Researcher: What surface does this antibody Fv cover on its target, an EthD family reductase from Erythrobacteraceae?

Target: MYRLINLYPTPDDPEEFKRYFVEVHLPLGANVPGAIRRGYAFAPDIQINGDIDCFCVFEADYESKEALLAALATPEAAAAGADVPNYSPKPARSLLYELTEI

Starting Fv: VH: EVQLVESGGGLVKPGGSLRLSCAASGFPFDYALMNWVRQAPGKGLEWVGRIRSKANGAPTDYAAPVKGRFTISRDDSKNTLYLQMNSLKSEDTAVYYCTTERWVLSLLELKAYWGQGTLVTVSS VL: QSVLTQPPSVSGAPGQRVTISCTGSSSNSDLKNDVYWYQQLPGTAPKLIIYGNDERPSGVPDRFSASKSGPSASLAITGLQAEDEADYYCQSLDDKNSSKRVFGTGTKVTVL

Predicted complex (target, then binder):
Amino acid sequence: MYRLINLYPTPDDPEEFKRYFVEVHLPLGANVPGAIRRGYAFAPDIQINGDIDCFCVFEADYESKEALLAALATPEAAAAGADVPNYSPKPARSLLYELTEI
Amino acid sequence: EVQLVESGGGLVKPGGSLRLSCAASGFPFDYALMNWVRQAPGKGLEWVGRIRSKANGAPTDYAAPVKGRFTISRDDSKNTLYLQMNSLKSEDTAVYYCTTERWVLSLLELKAYWGQGTLVTVSS
Amino acid sequence: QSVLTQPPSVSGAPGQRVTISCTGSSSNSDLKNDVYWYQQLPGTAPKLIIYGNDERPSGVPDRFSASKSGPSASLAITGLQAEDEADYYCQSLDDKNSSKRVFGTGTKVTVL
């Protein structure tokens, strides 16, 4: 299993970020094929041993690295990538990694 | 292939008006945040303003020197960005660029795209 | 008045290292947002060479590097070459209003 995580820093207008992300961006991102699971959270409640500037977390799981990379190469992903600056003027941090189940 | 092509520059007298166009192709223009940046001859880059997607209500933001005089708009059916410049001053003389950035997810990298620029000269 | 200050010029011989500072001041005194670097060759549009403080887009030589520490950012060019002679601009977002983009004052790099 291969996981994508996007970490978005605190925006200037959190309520507008939430509105746009849920109403516009997530439906646009749903067109990107191949995700096994997708999820998001706003303002993570608890941080241990850190004060990470993170307002929004987005996660998506794919069957493999190849499946994730193929999904990112689609026109649907190009539209999603073009949309990000509309609601997050500060760049997100992204992590892509193989998830080993235990 | 992404292309941005500015047009509509020229000579105009102080107090006059001019409309610039930026024809876009090769990317999903209707989702893109678009910027105008200018550069006076022999001077540095100066941000003019931006327009976000229509899904965001196409809100605009402007630099202080142009606010109230310049208007940014977009026509997504024509993949075209506009800059309406009114009440022009000599200090508005510059090459005007349209520019955009997009996160190219397949490359995990930010790409910036700029047009070639169009010259606006405000002179008596 | 720019809120991102750069030296007006720097110079070096071929093969040398040069650095360009970008310092936040006034309304950008904390330089909170990521710093981008642009190279502008004479008569051309700017080209992005650094984003996210230190990331190089594909196609940018690894002799270009950058860092950010507090209210200061720095671009370094090692192994200086004649084709590096250009104007260089840092760019960030305003500390108080991230809808607003701010460019540095610009630095001319001269290869001796």

Modeller: It covers a largely helical patch with adjoining loops and strands, mixing hydrophobic, polar and charged side chains. All structures and binding effects here are predictions, not experimental findings. Numbering is sequential along each chain. Binder residues are marked VH or VL; the rest are the target's. Each step alters the template, the best design so far.

Researcher: Does VH p.Tyr31Trp/p.Ser53Tyr/p.Leu108Phe improve, impair or maintain binding?

Modeller: It is predicted to impair it severely, so the template stays. There, VH Tyr31 rests against Leu28, Ala79 and Asp83, VH Ser53 hydrogen-bonds to Tyr20 and Asn86, and VH Leu108 meets Leu96. Three larger side chains may crowd the interface, but the variant cannot be placed reliably, and no single substitution can be blamed.

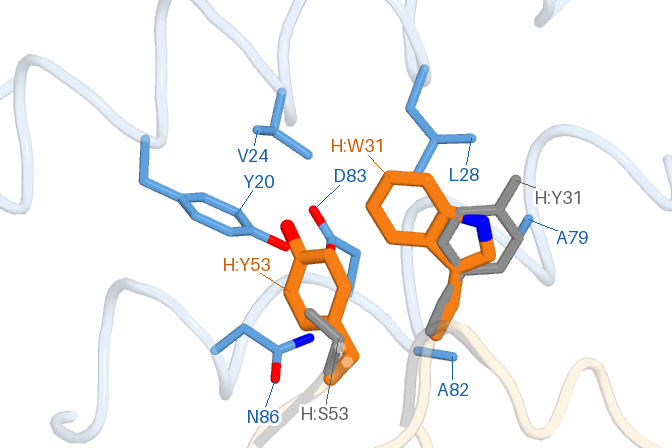
VH p.Tyr31Trp/p.Ser53Tyr overlaid on the template's pose near Tyr20, Leu28 and Asn86, with old side chains gray, new ones orange and target residues blue. These views use one predicted model apiece and draw its polar contacts as dashes; the text counts only contacts that most of the models share.

Researcher: Any binding penalty from VH p.Tyr31Ala?

Modeller: Yes, a predicted penalty, so tyrosine stays. The variant's pose is uncertain, but a methyl group probably cannot fill the space that the ring occupies against Leu28, Ala79 and Asp83.

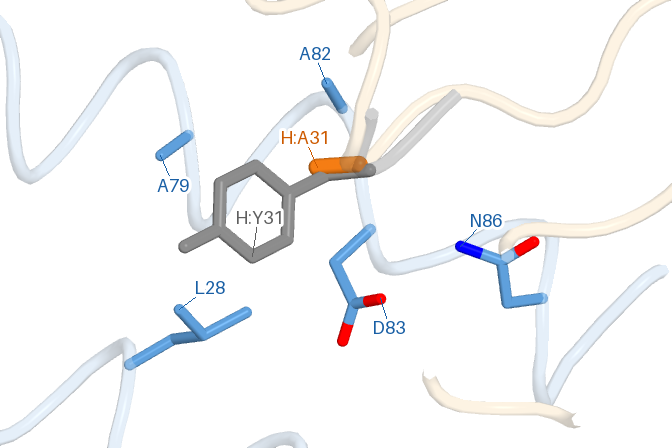
VH p.Tyr31Ala beside Leu28, Ala79 and Asp83.

Researcher: True or false: with VH p.Arg52Lys, the Fv binds less well than the template.

Modeller: False; it is predicted to bind better and becomes the template. Both residues lie against Asn86 and hydrogen-bond to its backbone, so the contacts don't explain the gain. Perhaps lysine's smaller charged tip fits more easily.

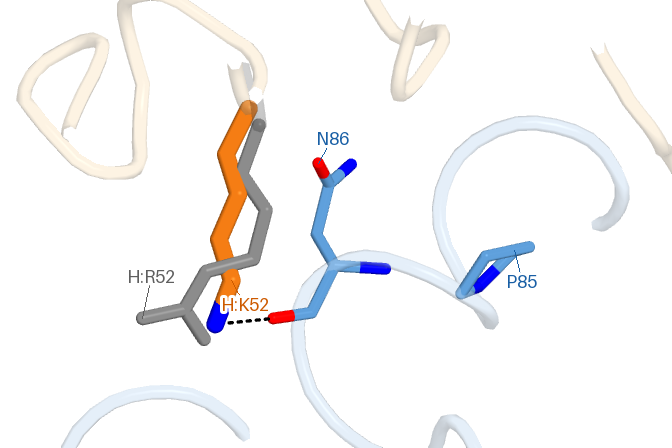
VH p.Arg52Lys beside Pro85 and Asn86.

Researcher: Is complex formation favoured or disfavoured by VH p.Asn56Tyr?

Modeller: Strongly favoured in the prediction, and the substitution is carried forward. In CDR-H2, asparagine touches Tyr20 and hydrogen-bonds to the Asn86 backbone. Tyrosine trades that bond for one to Glu16 and nestles against Glu16, Tyr20, Asn86 and Tyr87, while VH Trp103 gains contact with Gly81. A broad ring with a polar tip plausibly suits this partly aromatic, partly polar patch.

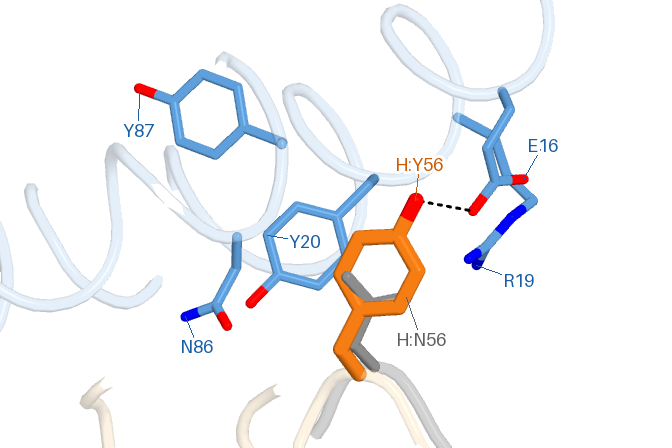
VH p.Asn56Tyr among Glu16, Tyr20, Asn86 and Tyr87.

Researcher: Estimate how VH p.Lys52Val/p.Leu108Val with VL p.Tyr36Trp affects binding.

Modeller: It is expected to impair it, and none is kept. VH Val52 still touches Asn86, but its side chain cannot donate the hydrogen bond. VH Val108 and VL Trp36 retain contact with Leu96 and Pro91 respectively. Some contacts form elsewhere, but VH Tyr56 loses its bond to Glu16. The lost bonds may matter, though no substitution is isolated.

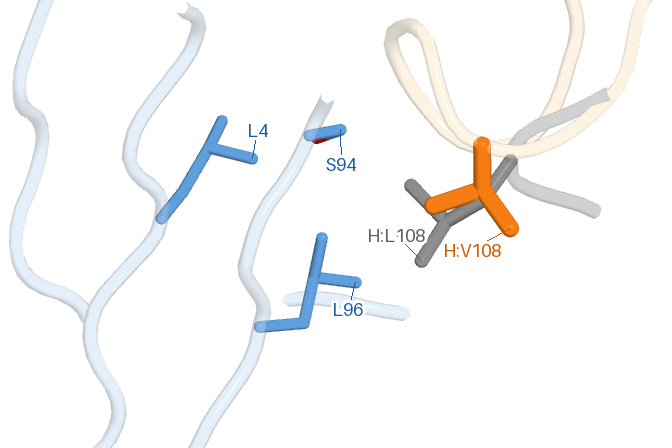
VH p.Leu108Val near Leu4, Ser94 and Leu96.

Researcher: Does VH p.Ala112Ser carry a binding penalty?

Modeller: None is predicted, and no bonus either, so the template stands. Neither side chain makes lasting contact with the target from this CDR-H3 position, which probably explains why a hydroxyl matters so little.

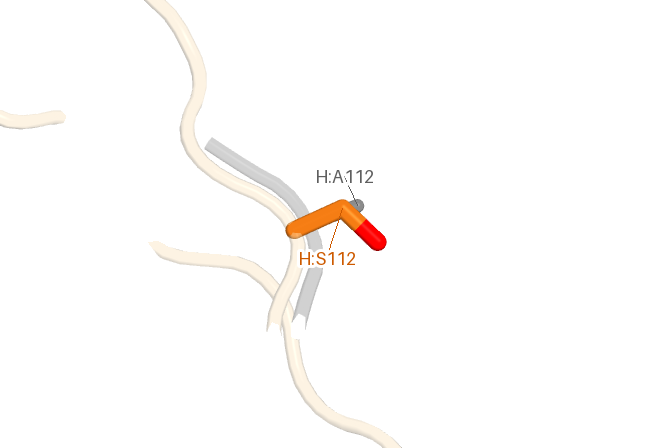
VH p.Ala112Ser, with no target residue close enough to draw.

Researcher: True or false: VH p.Leu33Met weakens binding.

Modeller: False; modelled binding is about the same, and leucine stays. It touches Pro85 and Asn86, whereas methionine touches only Pro85. Hydrophobic cover for that proline ring may be enough here.

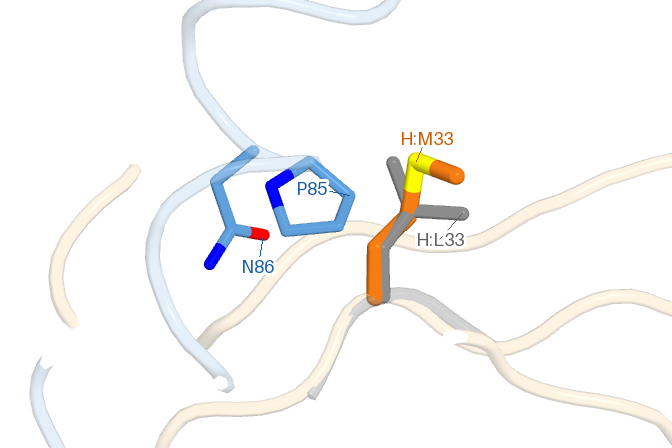
VH p.Leu33Met beside Pro85 and Asn86.

Researcher: Does VH p.Tyr31Phe/p.Leu33Phe with VL p.Ser98Thr favour or disfavour the complex?

Modeller: It is predicted to disfavour it, so the set is dropped. Both phenylalanines keep their predecessors' contacts, and VL Thr98 keeps the hydrogen bonds to Asp12 while adding packing against Asp12, Pro89 and Lys90. VH Pro28 loses touch with Ala82, but the contacts offer no clear explanation.

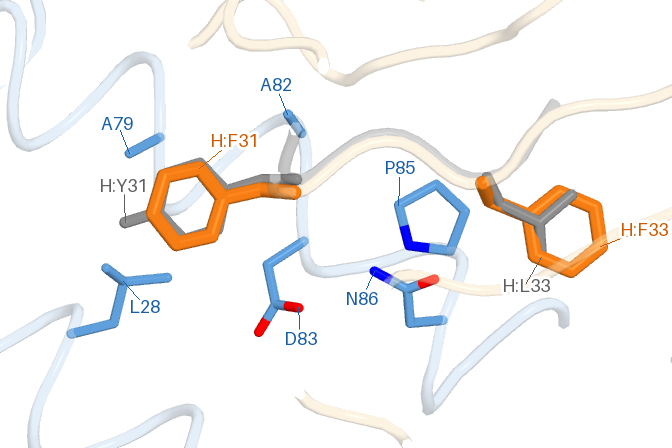
VH p.Tyr31Phe/p.Leu33Phe near Leu28, Ala79, Pro85 and Asn86.

Researcher: Does VH p.Leu33Glu/p.Ser106Ile with VL p.Leu93Phe improve, impair or maintain binding?

Modeller: Computed binding is greatly impaired, leaving the template unchanged. VH Glu33 only grazes Pro85 and Asn86, and VL Phe93 scarcely meets Pro89, where both leucines make steady contact. VH Ile106 reaches Ala73 as well as Leu72. A charge beside nonpolar Pro85 could be costly, though its share is unknown.

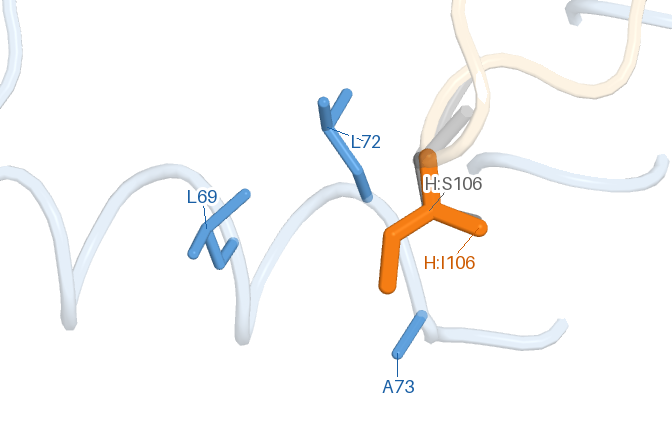
VH p.Ser106Ile near Leu69, Leu72 and Ala73.

Researcher: Any penalty from VH p.Tyr56Arg/p.Leu108Glu with VL p.Tyr36Gly?

Modeller: Yes, a large predicted one, so none is adopted. VH Arg56 forms a salt bridge with Glu16 but gives up Tyr87. VH Glu108 lets go of Leu96, and VL Gly36 has no ring to lay against Pro91. The new charge pair apparently cannot repay the combined loss of packing.

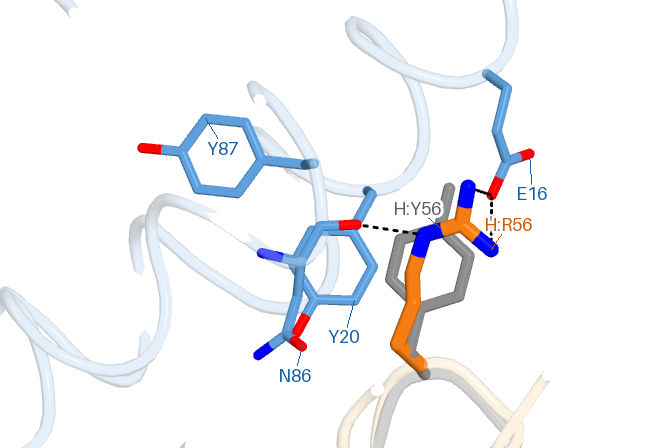
VH p.Tyr56Arg among Glu16, Tyr20, Asn86 and Tyr87.

Researcher: True or false: with VH p.Leu33Pro and VL p.Lys32Ser/p.Asp34Glu, binding falls below the template's.

Modeller: False; predicted binding improves, and all three enter the template. VH Pro33 preserves the packing against Pro85 and Asn86, and VL position 32 has no stable target contact before or after. VL Glu34 still meets Pro91 and adds a salt bridge to Arg93, which aspartate makes in the starting design but not in the outgoing template. Glutamate's longer reach may help, as may proline's rigidity, but their effects can't be separated.

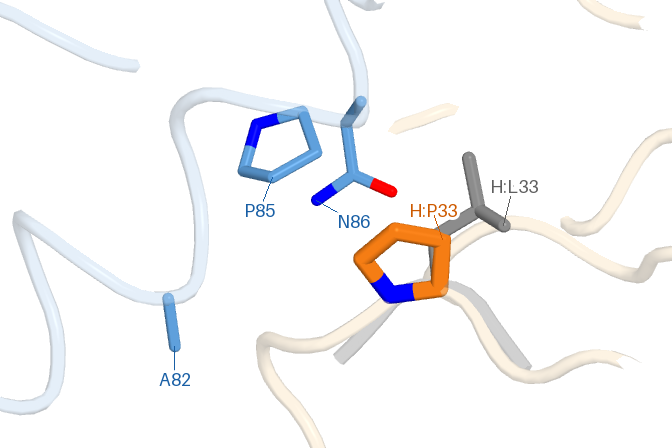
VH p.Leu33Pro beside Ala82, Pro85 and Asn86.

Researcher: Is the complex favoured or disfavoured by VH p.Tyr56Ser/p.Leu108Ile with VL p.Glu34Leu?

Modeller: Disfavoured, as modelled, so the template holds. VH Ser56 hydrogen-bonds to Tyr20 but loses the ring's packing and the Glu16 bond. Uncharged VL Leu34 still touches Pro91 but cannot pair with Arg93. The pose shifts, and these losses seem to outweigh the new contacts, including those of VH Ile108 with Ser94 and Leu96.

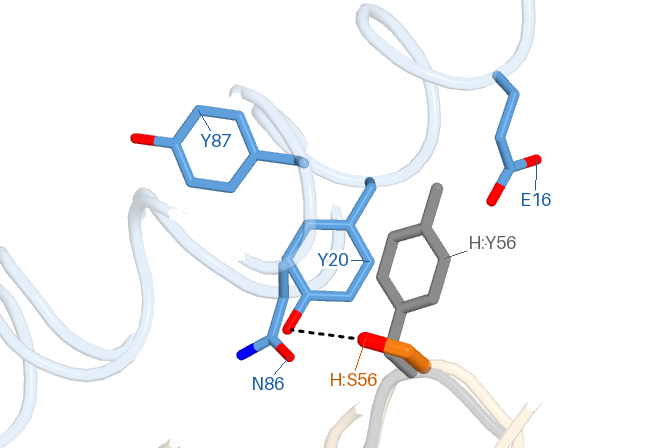
VH p.Tyr56Ser among Glu16, Tyr20, Asn86 and Tyr87.

Researcher: Estimate what VL p.Asn33Thr does to binding.

Modeller: It is expected to maintain it, and isn't carried forward. Asparagine only brushes Lys90, and threonine has no persistent contact, so there is probably little to lose, although VL Tyr36 parts from Pro91.

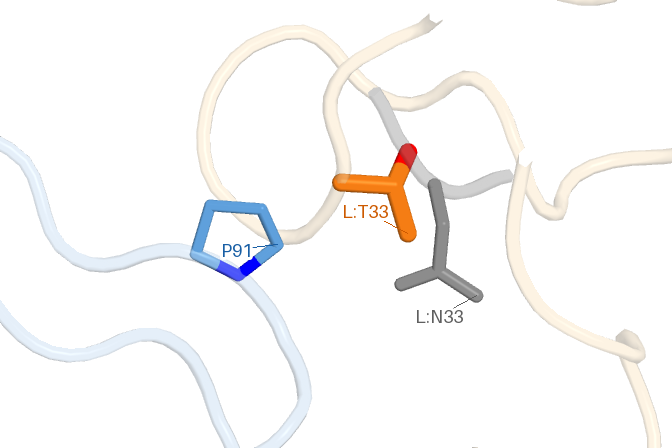
VL p.Asn33Thr near Pro91, with the template overlaid on the variant's pose.

Researcher: Any binding cost to VH p.Pro28Leu?

Modeller: Yes, a cost is predicted, so proline remains. Both residues sit against Ala78 and Ala79, and VH Tyr31 even gains contact with Ala82, so the contacts don't account for it. Proline may hold CDR-H1 in a useful shape.

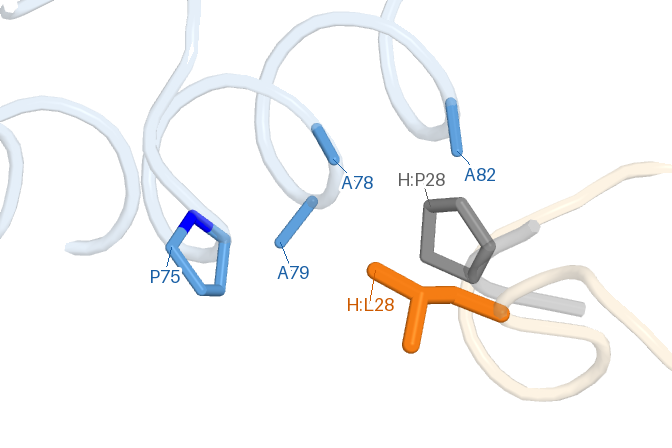
VH p.Pro28Leu near Ala78, Ala79 and Ala82.

Researcher: True or false: VL p.Asn33Asp leaves the Fv binding less well.

Modeller: False; computed binding is about equal, and the template stays. Aspartate could in principle pair with Lys90, but like asparagine it only skims it.

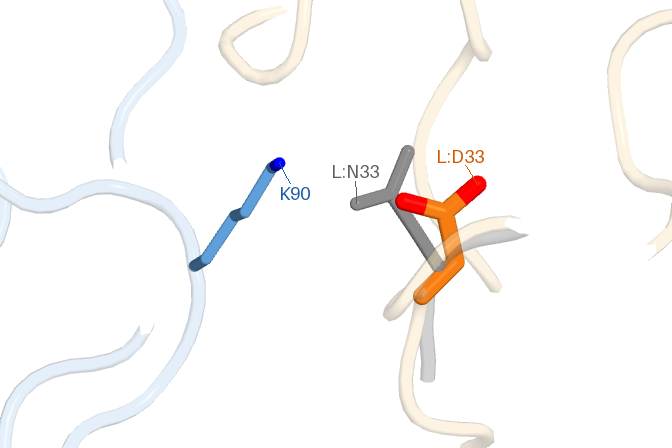
VL p.Asn33Asp near Lys90.

Researcher: Which design is best overall?

Modeller: The one carrying VH p.Leu33Pro/p.Arg52Lys/p.Asn56Tyr and VL p.Lys32Ser/p.Asp34Glu. It is predicted to bind far better than the start, with a confidently modelled interface.

Final Fv: VH: EVQLVESGGGLVKPGGSLRLSCAASGFPFDYAPMNWVRQAPGKGLEWVGRIKSKAYGAPTDYAAPVKGRFTISRDDSKNTLYLQMNSLKSEDTAVYYCTTERWVLSLLELKAYWGQGTLVTVSS VL: QSVLTQPPSVSGAPGQRVTISCTGSSSNSDLSNEVYWYQQLPGTAPKLIIYGNDERPSGVPDRFSASKSGPSASLAITGLQAEDEADYYCQSLDDKNSSKRVFGTGTKVTVL

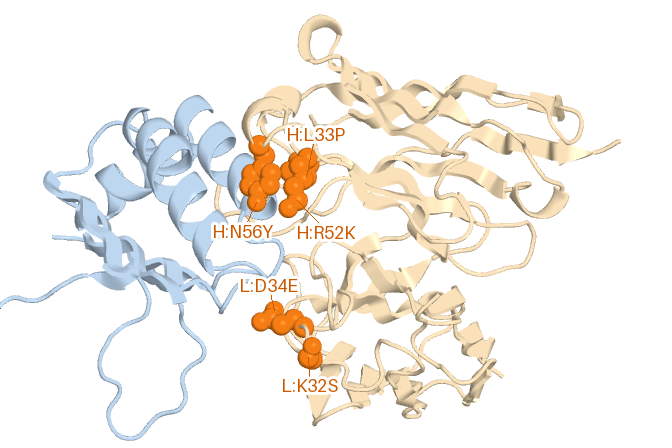
The final complex, with the target pale blue, the binder pale orange and side chains that differ from the start as orange spheres.

Researcher: What does this target want from a binder?

Modeller: The predictions favour surrounding Pro85 and Asn86. The clearest gains come from VH Tyr56, whose ring spans Tyr20 and Tyr87 while its hydroxyl can reach Glu16, and VH Lys52, a donor to the Asn86 backbone. Small, polar VH Ser53 also bonds to Asn86. VH Tyr31 is preferred to alanine against Leu28 and Ala79, and VH Pro28 to leucine. VH position 33 accommodates leucine, methionine or proline over Pro85.

In VL, the favoured design pairs acidic VL Glu34 with Arg93, lays VL Tyr36 against Pro91 and bonds VL Ser98 to Asp12, though none is varied alone. The substitutions at VL Asn33 and VH Ala112 make little difference.

With less certainty, because the substitutions come in groups, the predictions discourage enlarging several interface residues at once, putting glutamate against Pro85 or Leu96, and giving up the ring of VH Tyr56, even for a salt bridge.